Client: The target is an HPt domain-containing protein from Alphaproteobacteria: MANPNSAQSYEEMIAQAEAAVASLRGAYRQQLTEDVAALVDIWAKLEPEAPDATLDEVHSLAHNVKGQGGSFGYDLVTSIGASLCDYLRSGHRVSARELDIVHAHLKLLKLVSDNDVSGTGGEMGERIVEKLRALTS

The starting antibody Fv, numbered sequentially along each chain, is: VH: QVQLVQSGAEVKKPGASVKVSCKASGYTFFPLPINWVRQAPGQGLEWIGWISMLAGITKYNEKFKGRVTMTRDTSISTAYMELSRLRSDDTAVYYCATIRETLSDALAYWGQGTLVTVSS VL: DIQMTQSPSSLSASVGDRVTITCKASQNINNYLAWFQQKPGKAPKALIYSASSLQSGVPSRFSGSGSGTDFTLTISSLQPEDFATYYCQQYRFSEYTFGQGTKLEIK

Computed backbone of the complex, before any changes:
């Protein structure tokens, strides 16, 4: 337990807080990488004749992506995950167009995850969100 | 506006294969899925299958499974349909067709057609 | 497997006539129904989508109605350029199905 009135104690408390934040961010990045890898693997096994189980699994993992990204300042990841969740939440007639829209979301999640894009992604992130909105309307 | 341009007419012998191309233009974000439909002389329209252009996922009419392969090259916005082990009743005009970018999966845009003639 | 049955198979009519063509689905397709016009040697041309929505550039004398399993294409005042073969098509499911066609001929 650090004594906040000591210069050396105060430095130890700051270092511990910085280490804790770095550890939590590292754990989130690892989880995001694992979730995106799982999404890619599940998607590669899609059978167009019986897609529902695959789409349900994709939906479940997308919820994890949506729910966790905001806590660690990954607003763009959260926005893509939310767009995908919204797109999948109603029961679907499976069409070639719908499959490509899901595919586009997964490609974007992999892109932002592989490049560790945090925050909103700036102008590029805004264009991505805008295009996803247009695709899903 | 979406446009589809197909490869030219083909004459084949029974047992051969044919590969028809369909180049798409005029879409905005990514290529729209391509459907293949054929029409034998004096007959109606028969759906063969579709390919999703981004994911490359295919679905075929059961009648053609085992003989049809659909592929695409996204770098040139082109879909391909290959039909193998041709027989005389495969003589038809082969169309590619695609959907509107919004609102509907109805086949709104059609290529000019490719005549494939199978004769000995 | 969805089957689409058109009636009649052929029809003779005069310029100015009101023409009705029907299409029946073997099971419920909601409003996922399109109509096409095809002239000899030409690709099909989309007329109607979503059972009743007119494709851009199609004359207002064409109209579509129906839902579920029973659908109708109507031409309110037949013009010389309307003599063609007409097809319905379902797109509710991942496989597409066309009706057998209705040939509209000049009387």
């Amino acid at each position: 337990m650090a004594n906040p009135n000591s210069a050396q104690s105060y430095e130890e408390m700051i270092a511990q807080a910085e280490a804790a934040v770095a550890s939590l961010r590292g754990a989130y990045r690892q989880q995001l990488t694992e979730d995106v890898a799982a999404l890619v693997d599940i998607w590669a096994k899609l059978e167009p004749e019986a897609p529902d189980a695959t789409l349900d699994e994709v939906h479940s993992l997308a919820h994890n992506v949506k729910g966790q990204g905001g806590s660690f300042g990954y607003d763009l990841v959260t926005s893509i995950g939310a767009s995908l969740c919204d797109y999948l939440r109603s029961g679907h007639r499976v069409s070639a167009r719908e499959l490509d829209i899901v595919h586009a979301h997964l490609k974007l999640l992999k892109l932002v995850s592989d490049n560790d894009v945090s925050g909103t992604g700036g102008e590029m992130g805004e264009r991505i969100v805008e295009k996803l909105r247009a695709l899903t309307s | 506006q979406v446009q589809l341009v197909q490869s030219g007419a083909e004459v084949k012998k029974p047992g051969a294969s044919v590969k028809v191309s369909c180049k798409a233009s005029g879409y905005t974000f990514f290529p729209l899925p391509i459907n293949w439909v054929r029409q034998a002389p004096g007959q109606g329209l028969e759906w063969i299958g579709w390919i999703s252009m981004l994911a490359g996922i295919t679905k075929y009419n059961e009648k053609f499974k085992g003989r049809v392969t659909m592929t695409r090259d996204t770098s040139i916005s082109t879909a391909y349909m290959e039909l193998s082990r041709l027989r005389s009743d495969d003589t038809a005009v082969y169309y590619c067709a695609t959907i509107r970018e919004t609102l509907s999966d109805a086949l709104a845009y059609w290529g000019q057609g490719t005549l494939v003639t199978v004769s000995s | 497997d969805i089957q689409m049955t058109q009636s009649p198979s052929s029809l003779s009519a005069s310029v100015g006539d009101r023409v009705t063509i029907t299409c029946k689905a073997s099971q419920n397709i909601n409003n996922y129904l399109a109509w096409f016009q095809q002239k000899p040697g030409k690709a099909p041309k989309a007329l109607i989508y979503s059972a009743s929505s007119l494709q851009s550039g199609v004359p207002s004398r064409f109209s579509g109605s129906g839902s579920g399993t029973d659908f109708t294409l109507t031409i309110s005042s037949l013009q010389p350029e309307d003599f063609a073969t007409y097809y319905c098509q379902q797109y509710r499911f991942s496989e597409y199905t066309f009706g057998q066609g209705t040939k509209l001929e000049i009387k």

Consultant: All structures and binding effects here are computed predictions; none is a laboratory measurement.

Client: State whether tyrosine in place of heavy-chain Leu32, with glutamate in place of light-chain Arg92, is favourable for binding.

Consultant: Strongly unfavourable, by prediction. The original residues only graze target Arg97 and Arg93, respectively, yet the variant cannot be placed reliably. Either the added bulk or the reversed charge could be responsible.

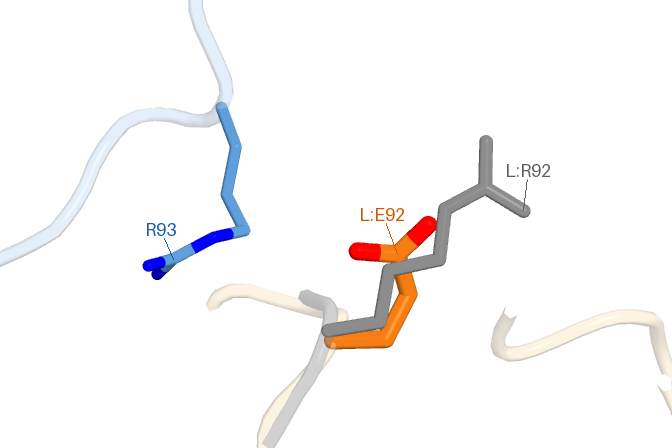
Glutamate in place of light-chain Arg92, overlaid on the parent's pose near target Arg93, with old side chains gray, new ones orange and target residues blue. Each close-up shows one of several predicted models, with close polar atoms joined by dashes; the description keeps to bonds found in a majority of the models.

Client: Is lysine in place of heavy-chain Thr58 likely to hurt the interaction?

Consultant: No, it probably stays the same. Both residues merely brush target Pro48, and the new charge finds no partner.

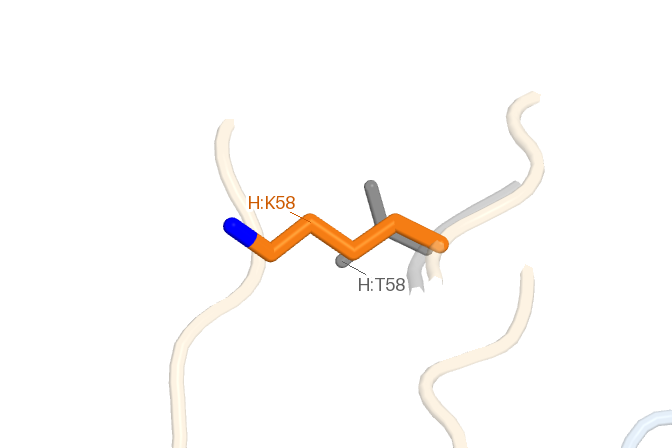
Lysine in place of heavy-chain Thr58, with no target residue close enough to draw.

Client: Does leucine in place of heavy-chain Pro33 leave binding intact?

Consultant: No, predicted binding is badly impaired. Proline in CDR-H1 rests against target Ala96, while leucine yields no dependable pose. The compact, rigid ring may suit a tight space.

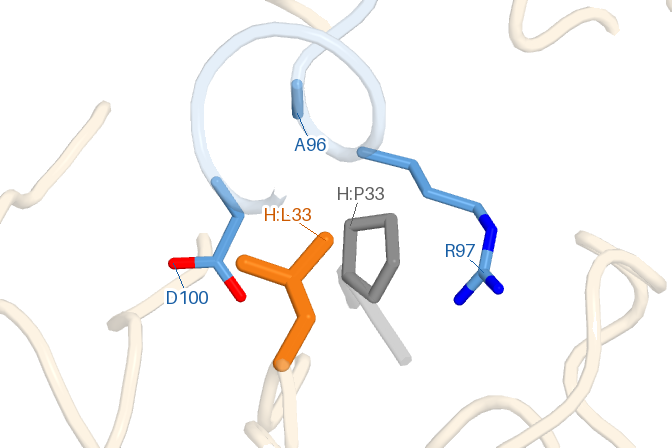
Leucine in place of heavy-chain Pro33, with target Ala96, Arg97 and Asp100.

Client: Is the design with isoleucine in place of heavy-chain Trp50 predicted to bind better?

Consultant: No, it is predicted to be far worse. Tryptophan in CDR-H2 also lies against target Ala96, and without it the pose becomes uncertain. Isoleucine probably cannot replace that broad aromatic surface.

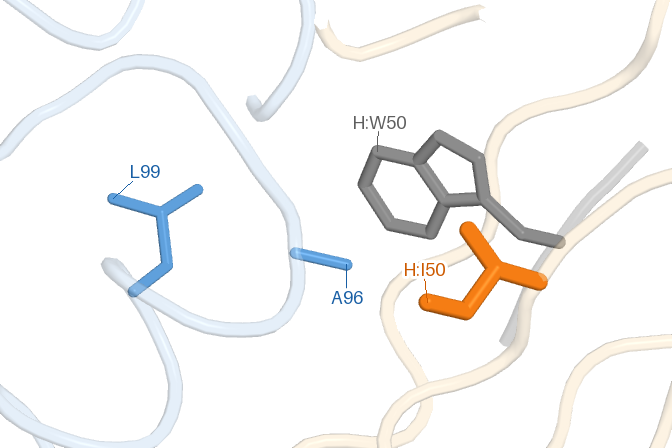
Isoleucine in place of heavy-chain Trp50, with target Ala96 and Leu99.

Client: State whether histidine in place of heavy-chain Met53 is favourable or unfavourable.

Consultant: Neither; it looks neutral in the prediction. The hydrogen bond to target Asp100 comes from the backbone and survives. Light-chain Tyr91 and Arg92 add backbone bonds to target Arg93, without evident benefit.

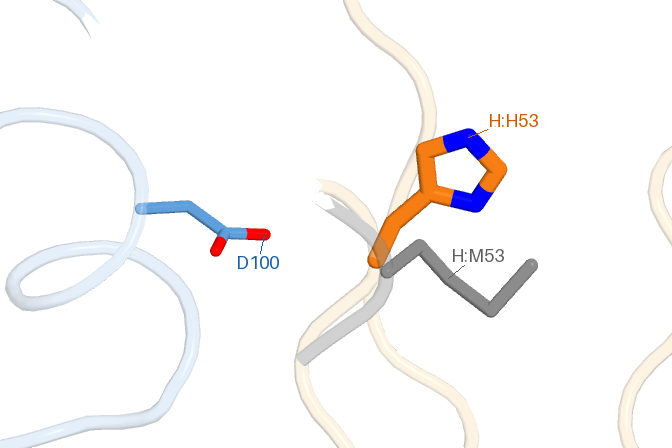
Histidine in place of heavy-chain Met53, with target Asp100.

Client: Could leucine in place of heavy-chain Met53 hurt the interaction?

Consultant: Yes, it is expected to hurt severely. The backbone bond to target Asp100 remains and contacts appear elsewhere, including heavy-chain Trp50 against target Ser95, so the contacts do not explain the loss.

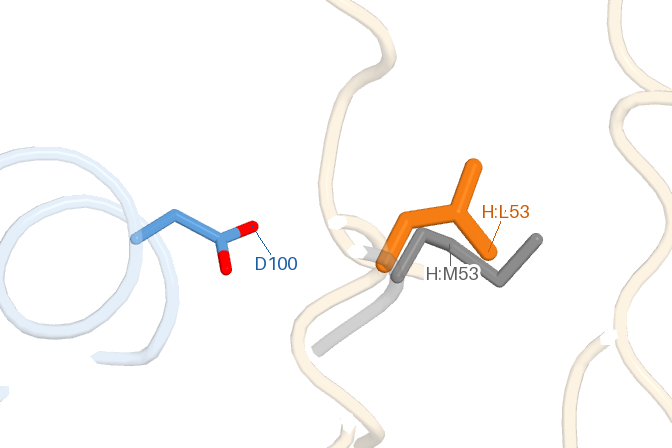
Leucine in place of heavy-chain Met53, with target Asp100.

Client: Does glycine in place of light-chain Ser94 leave binding intact?

Consultant: Yes, and predicted binding improves, so this design becomes the parent. Serine skims target Val94, and glycine skims both Val94 and Ser95. Losing the side chain may let CDR-L3 settle against this target loop, though the contact remains faint.

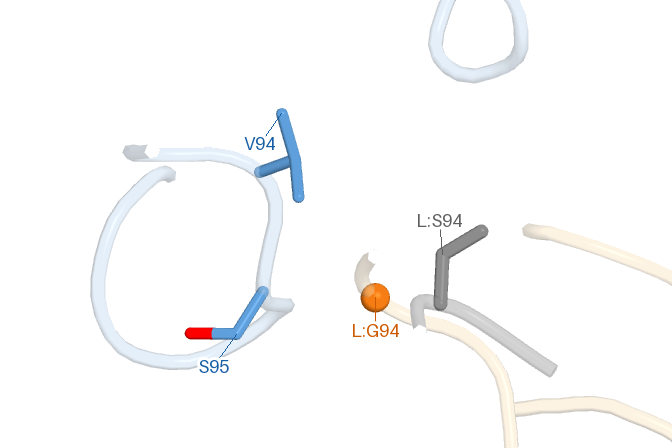
Glycine in place of light-chain Ser94, with target Val94 and Ser95.

Client: Is the design with methionine in place of heavy-chain Phe30 and glycine in place of heavy-chain Leu103 the better binder?

Consultant: Yes, it is predicted better, and both mutations carry forward. Methionine keeps phenylalanine's hydrophobic contacts with target Ile101 and Leu135 but here drops Asp100. Neither residue at heavy-chain 103 touches the target steadily. However, heavy-chain Arg100 and Ser104 gain backbone hydrogen bonds to target Arg97, and heavy-chain Asp105 gains a salt bridge to it. Glycine may let CDR-H3 rearrange, but neither mutation can be credited alone.

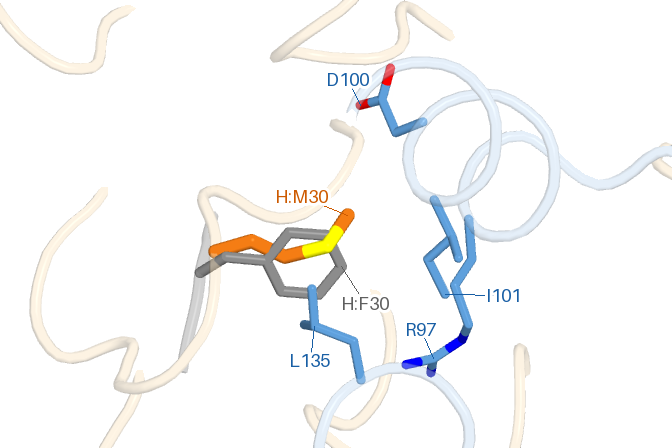
Methionine in place of heavy-chain Phe30, with target Arg97, Asp100, Ile101 and Leu135.

Client: State whether threonine in place of heavy-chain Ser52 is favourable.

Consultant: It is predicted to be neutral. Threonine also has a hydroxyl and keeps the hydrogen bond to target Asp100. Its added packing against target Ala96 and Asp100 brings no clear gain.

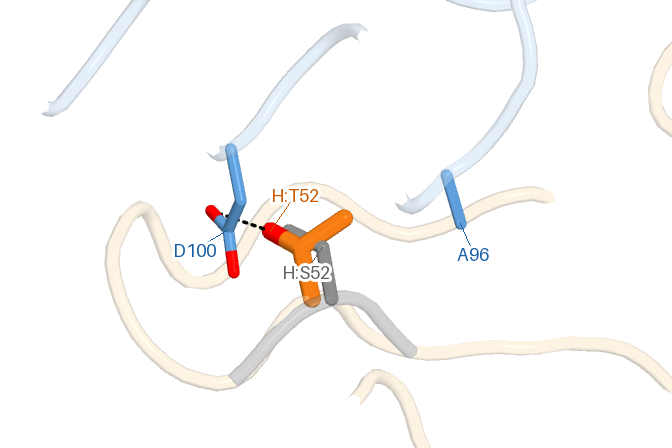
Threonine in place of heavy-chain Ser52, with target Ala96 and Asp100.

Client: Is lysine in place of heavy-chain Ser104, with aspartate in place of light-chain Tyr32, likely to hurt?

Consultant: No, predicted binding holds. Serine's backbone bond to target Arg97 and tyrosine's faint touch on target Arg93 disappear. Heavy-chain Arg100 and Asp105 also lose their bonds to that Arg97, while heavy-chain Pro33 now meets it. Those bonds appear dispensable.

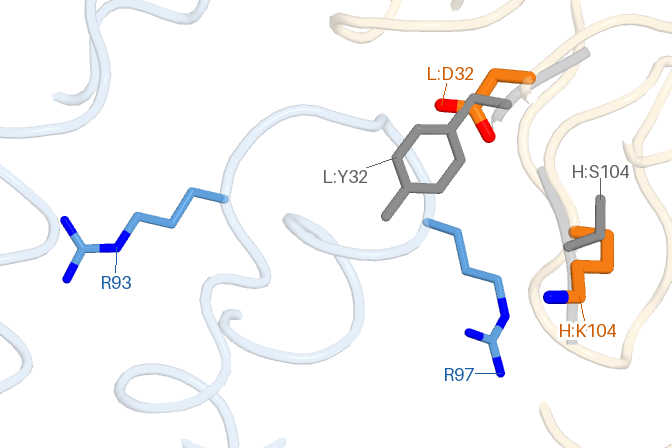
Lysine in place of heavy-chain Ser104 and aspartate in place of light-chain Tyr32, with target Arg93 and Arg97.

Client: Does aspartate in place of heavy-chain Ser104 leave binding intact?

Consultant: Yes, essentially untouched in the prediction. Aspartate retains the backbone bond to target Arg97. Heavy-chain Asp105 adds a salt bridge to target Arg93, with no apparent advantage.

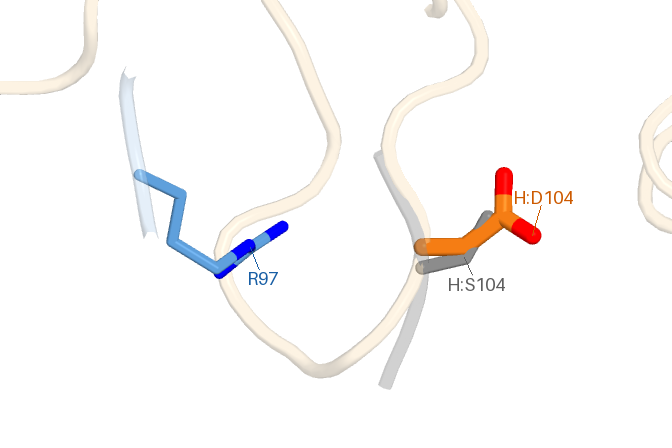
Aspartate in place of heavy-chain Ser104, with target Arg97.

Client: Is the design with glutamate in place of heavy-chain Phe29 predicted to bind better?

Consultant: Yes, predicted better, and it becomes the parent. The backbone bond to target Lys131 stays, while packing against target Ala134 gives way to a salt bridge with that lysine. An acid plausibly suits this positive neighbour better than an aromatic ring does. The gain comes despite heavy-chain Asp105 now lying near the like-charged target Glu98.

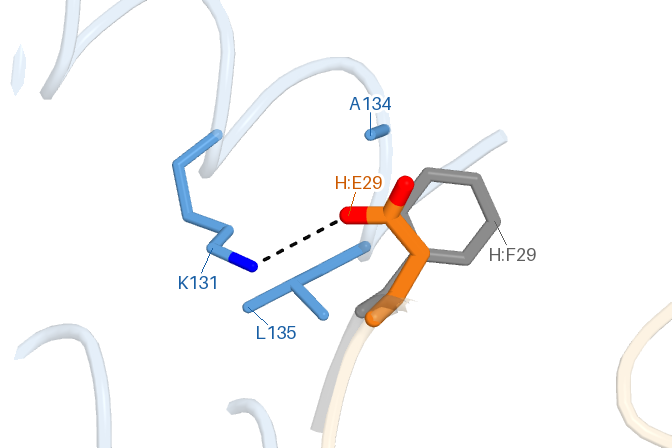
Glutamate in place of heavy-chain Phe29, with target Lys131, Ala134 and Leu135.

Client: State whether arginine in place of heavy-chain Ser52 is favourable.

Consultant: Very unfavourable, as modelled. Serine sits against target Ala96 and hydrogen-bonds to Asp100, whereas arginine gives no trustworthy pose. Since threonine is tolerated, arginine is probably too large, even though its charge complements the aspartate.

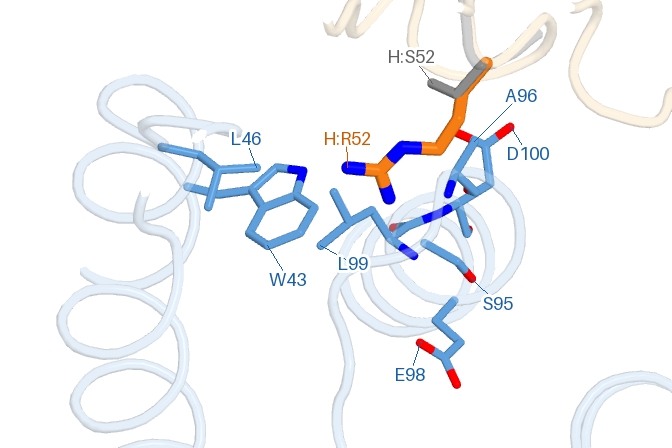
Arginine in place of heavy-chain Ser52, overlaid on the parent's pose, with target residues including Ala96, Leu99 and Asp100.

Client: Would serine in place of heavy-chain Asp105 hurt the interaction?

Consultant: No, little change is expected. The hydrogen bond to target Ser95 fades to a light touch, and the salt bridge to target Arg97 goes, along with the backbone bonds from heavy-chain Arg100 and Ser104. Relief of repulsion from target Glu98 may offset these losses.

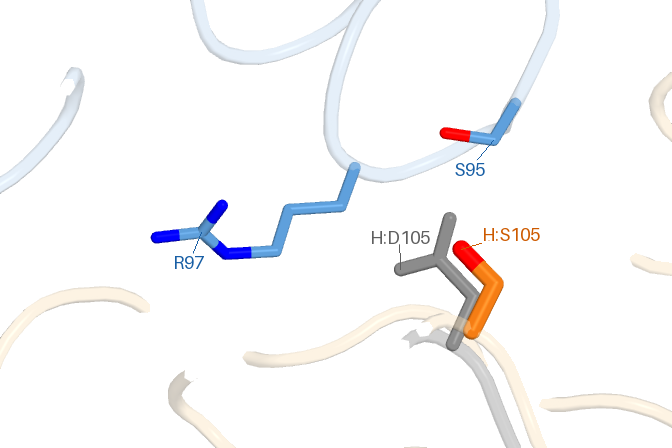
Serine in place of heavy-chain Asp105, with target Ser95 and Arg97.

Client: Does aspartate in place of heavy-chain Glu29 leave binding intact?

Consultant: Yes, predicted binding is much the same. The shorter acid keeps the backbone bond to target Lys131 but loses the salt bridge. Glutamate's advantage may therefore come from nearby negative charge, or from removing phenylalanine, more than from that bridge.

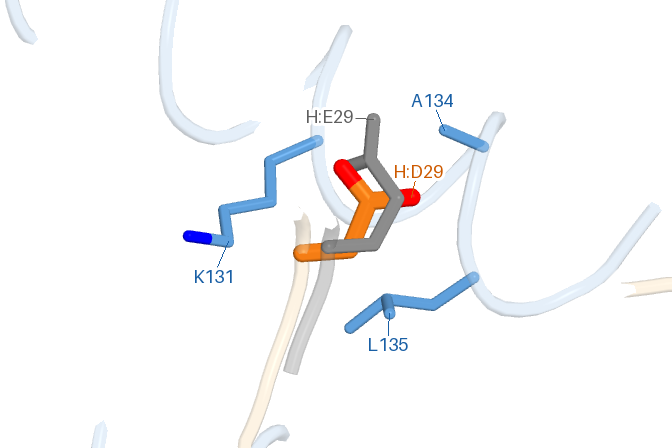
Aspartate in place of heavy-chain Glu29, with target Lys131, Ala134 and Leu135.

Client: Is the design with valine in place of heavy-chain Ile99 the better binder?

Consultant: No, it is predicted comparable. Valine still leans on target Arg97, so a smaller branched side chain seems sufficient, although heavy-chain Arg100 and Ser104 lose their backbone bonds to that arginine.

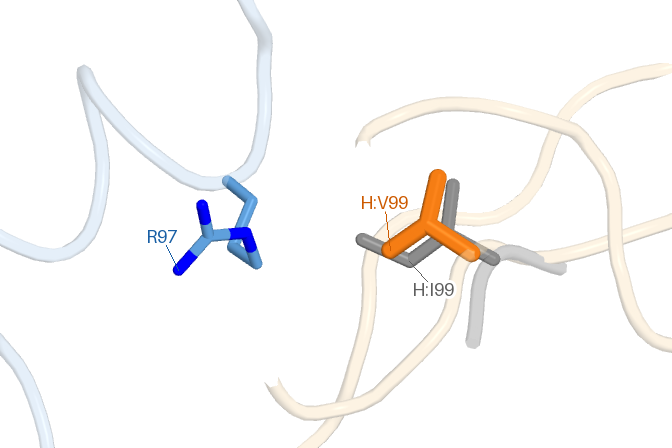
Valine in place of heavy-chain Ile99, with target Arg97.

Client: State whether lysine in place of heavy-chain Glu101, with serine in place of light-chain Gly94, is favourable.

Consultant: Markedly unfavourable, by prediction. Lysine keeps the backbone bond to target Arg97 but brings positive charge near it. Serine reverses an earlier helpful mutation and loses the touch on target Ser95. Either could contribute, and gains elsewhere, including a salt bridge from heavy-chain Lys59 to target Glu49, do not compensate.

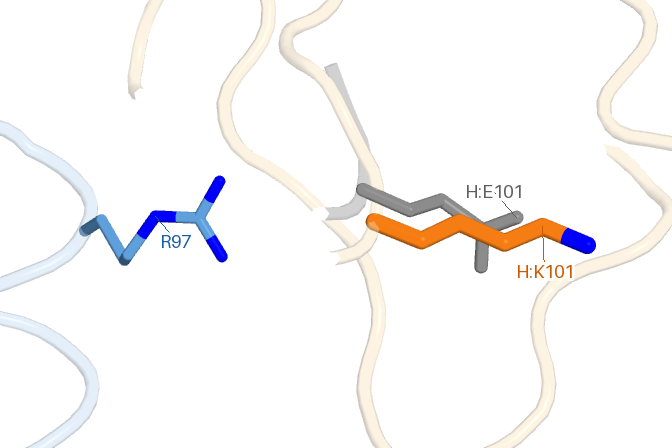
Lysine in place of heavy-chain Glu101, with target Arg97.

Client: Which design is best overall?

Consultant: The one carrying heavy-chain Glu29, Met30 and Gly103 with light-chain Gly94. It has a confidently modelled interface and is predicted to bind far better than the start: VH: QVQLVQSGAEVKKPGASVKVSCKASGYTEMPLPINWVRQAPGQGLEWIGWISMLAGITKYNEKFKGRVTMTRDTSISTAYMELSRLRSDDTAVYYCATIRETGSDALAYWGQGTLVTVSS VL: DIQMTQSPSSLSASVGDRVTITCKASQNINNYLAWFQQKPGKAPKALIYSASSLQSGVPSRFSGSGSGTDFTLTISSLQPEDFATYYCQQYRFGEYTFGQGTKLEIK

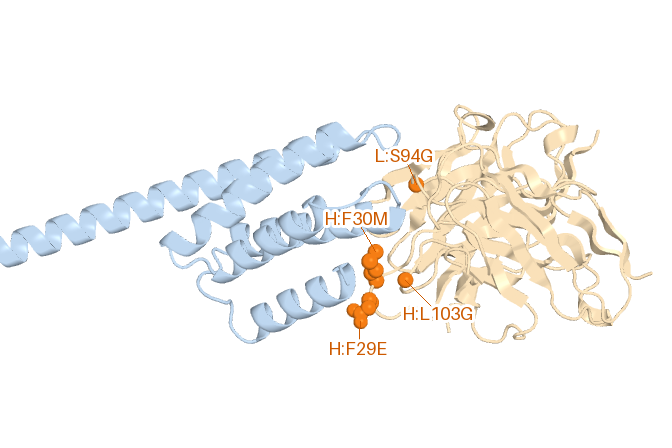
The final complex, with the target pale blue, the binder pale orange and side chains differing from the start as orange spheres.

Client: What does this target want from a binder?

Consultant: The predictions favour a close fit to the target helix bearing Ala96, Arg97 and Asp100. Compact heavy-chain Pro33 and aromatic Trp50 cover the alanine. A small hydroxyl side chain at heavy-chain 52 and the backbone of 53 to 55 hydrogen-bond to the aspartate. Heavy-chain isoleucine or valine at 99 and the CDR-H3 backbone meet the arginine.

Around that core, they favour an acid at heavy-chain 29 near target Lys131, and glycine at light-chain 94. Heavy-chain Met30, against target Leu135, is favoured as a pair with Gly103.

They argue against leucine at heavy-chain 33 or 53, isoleucine at 50 and arginine at 52. Two combinations also fare badly: heavy-chain Tyr32 with light-chain Glu92, and heavy-chain Lys101 with light-chain Ser94. Extra hydrogen bonds or salt bridges do not by themselves ensure better predicted binding.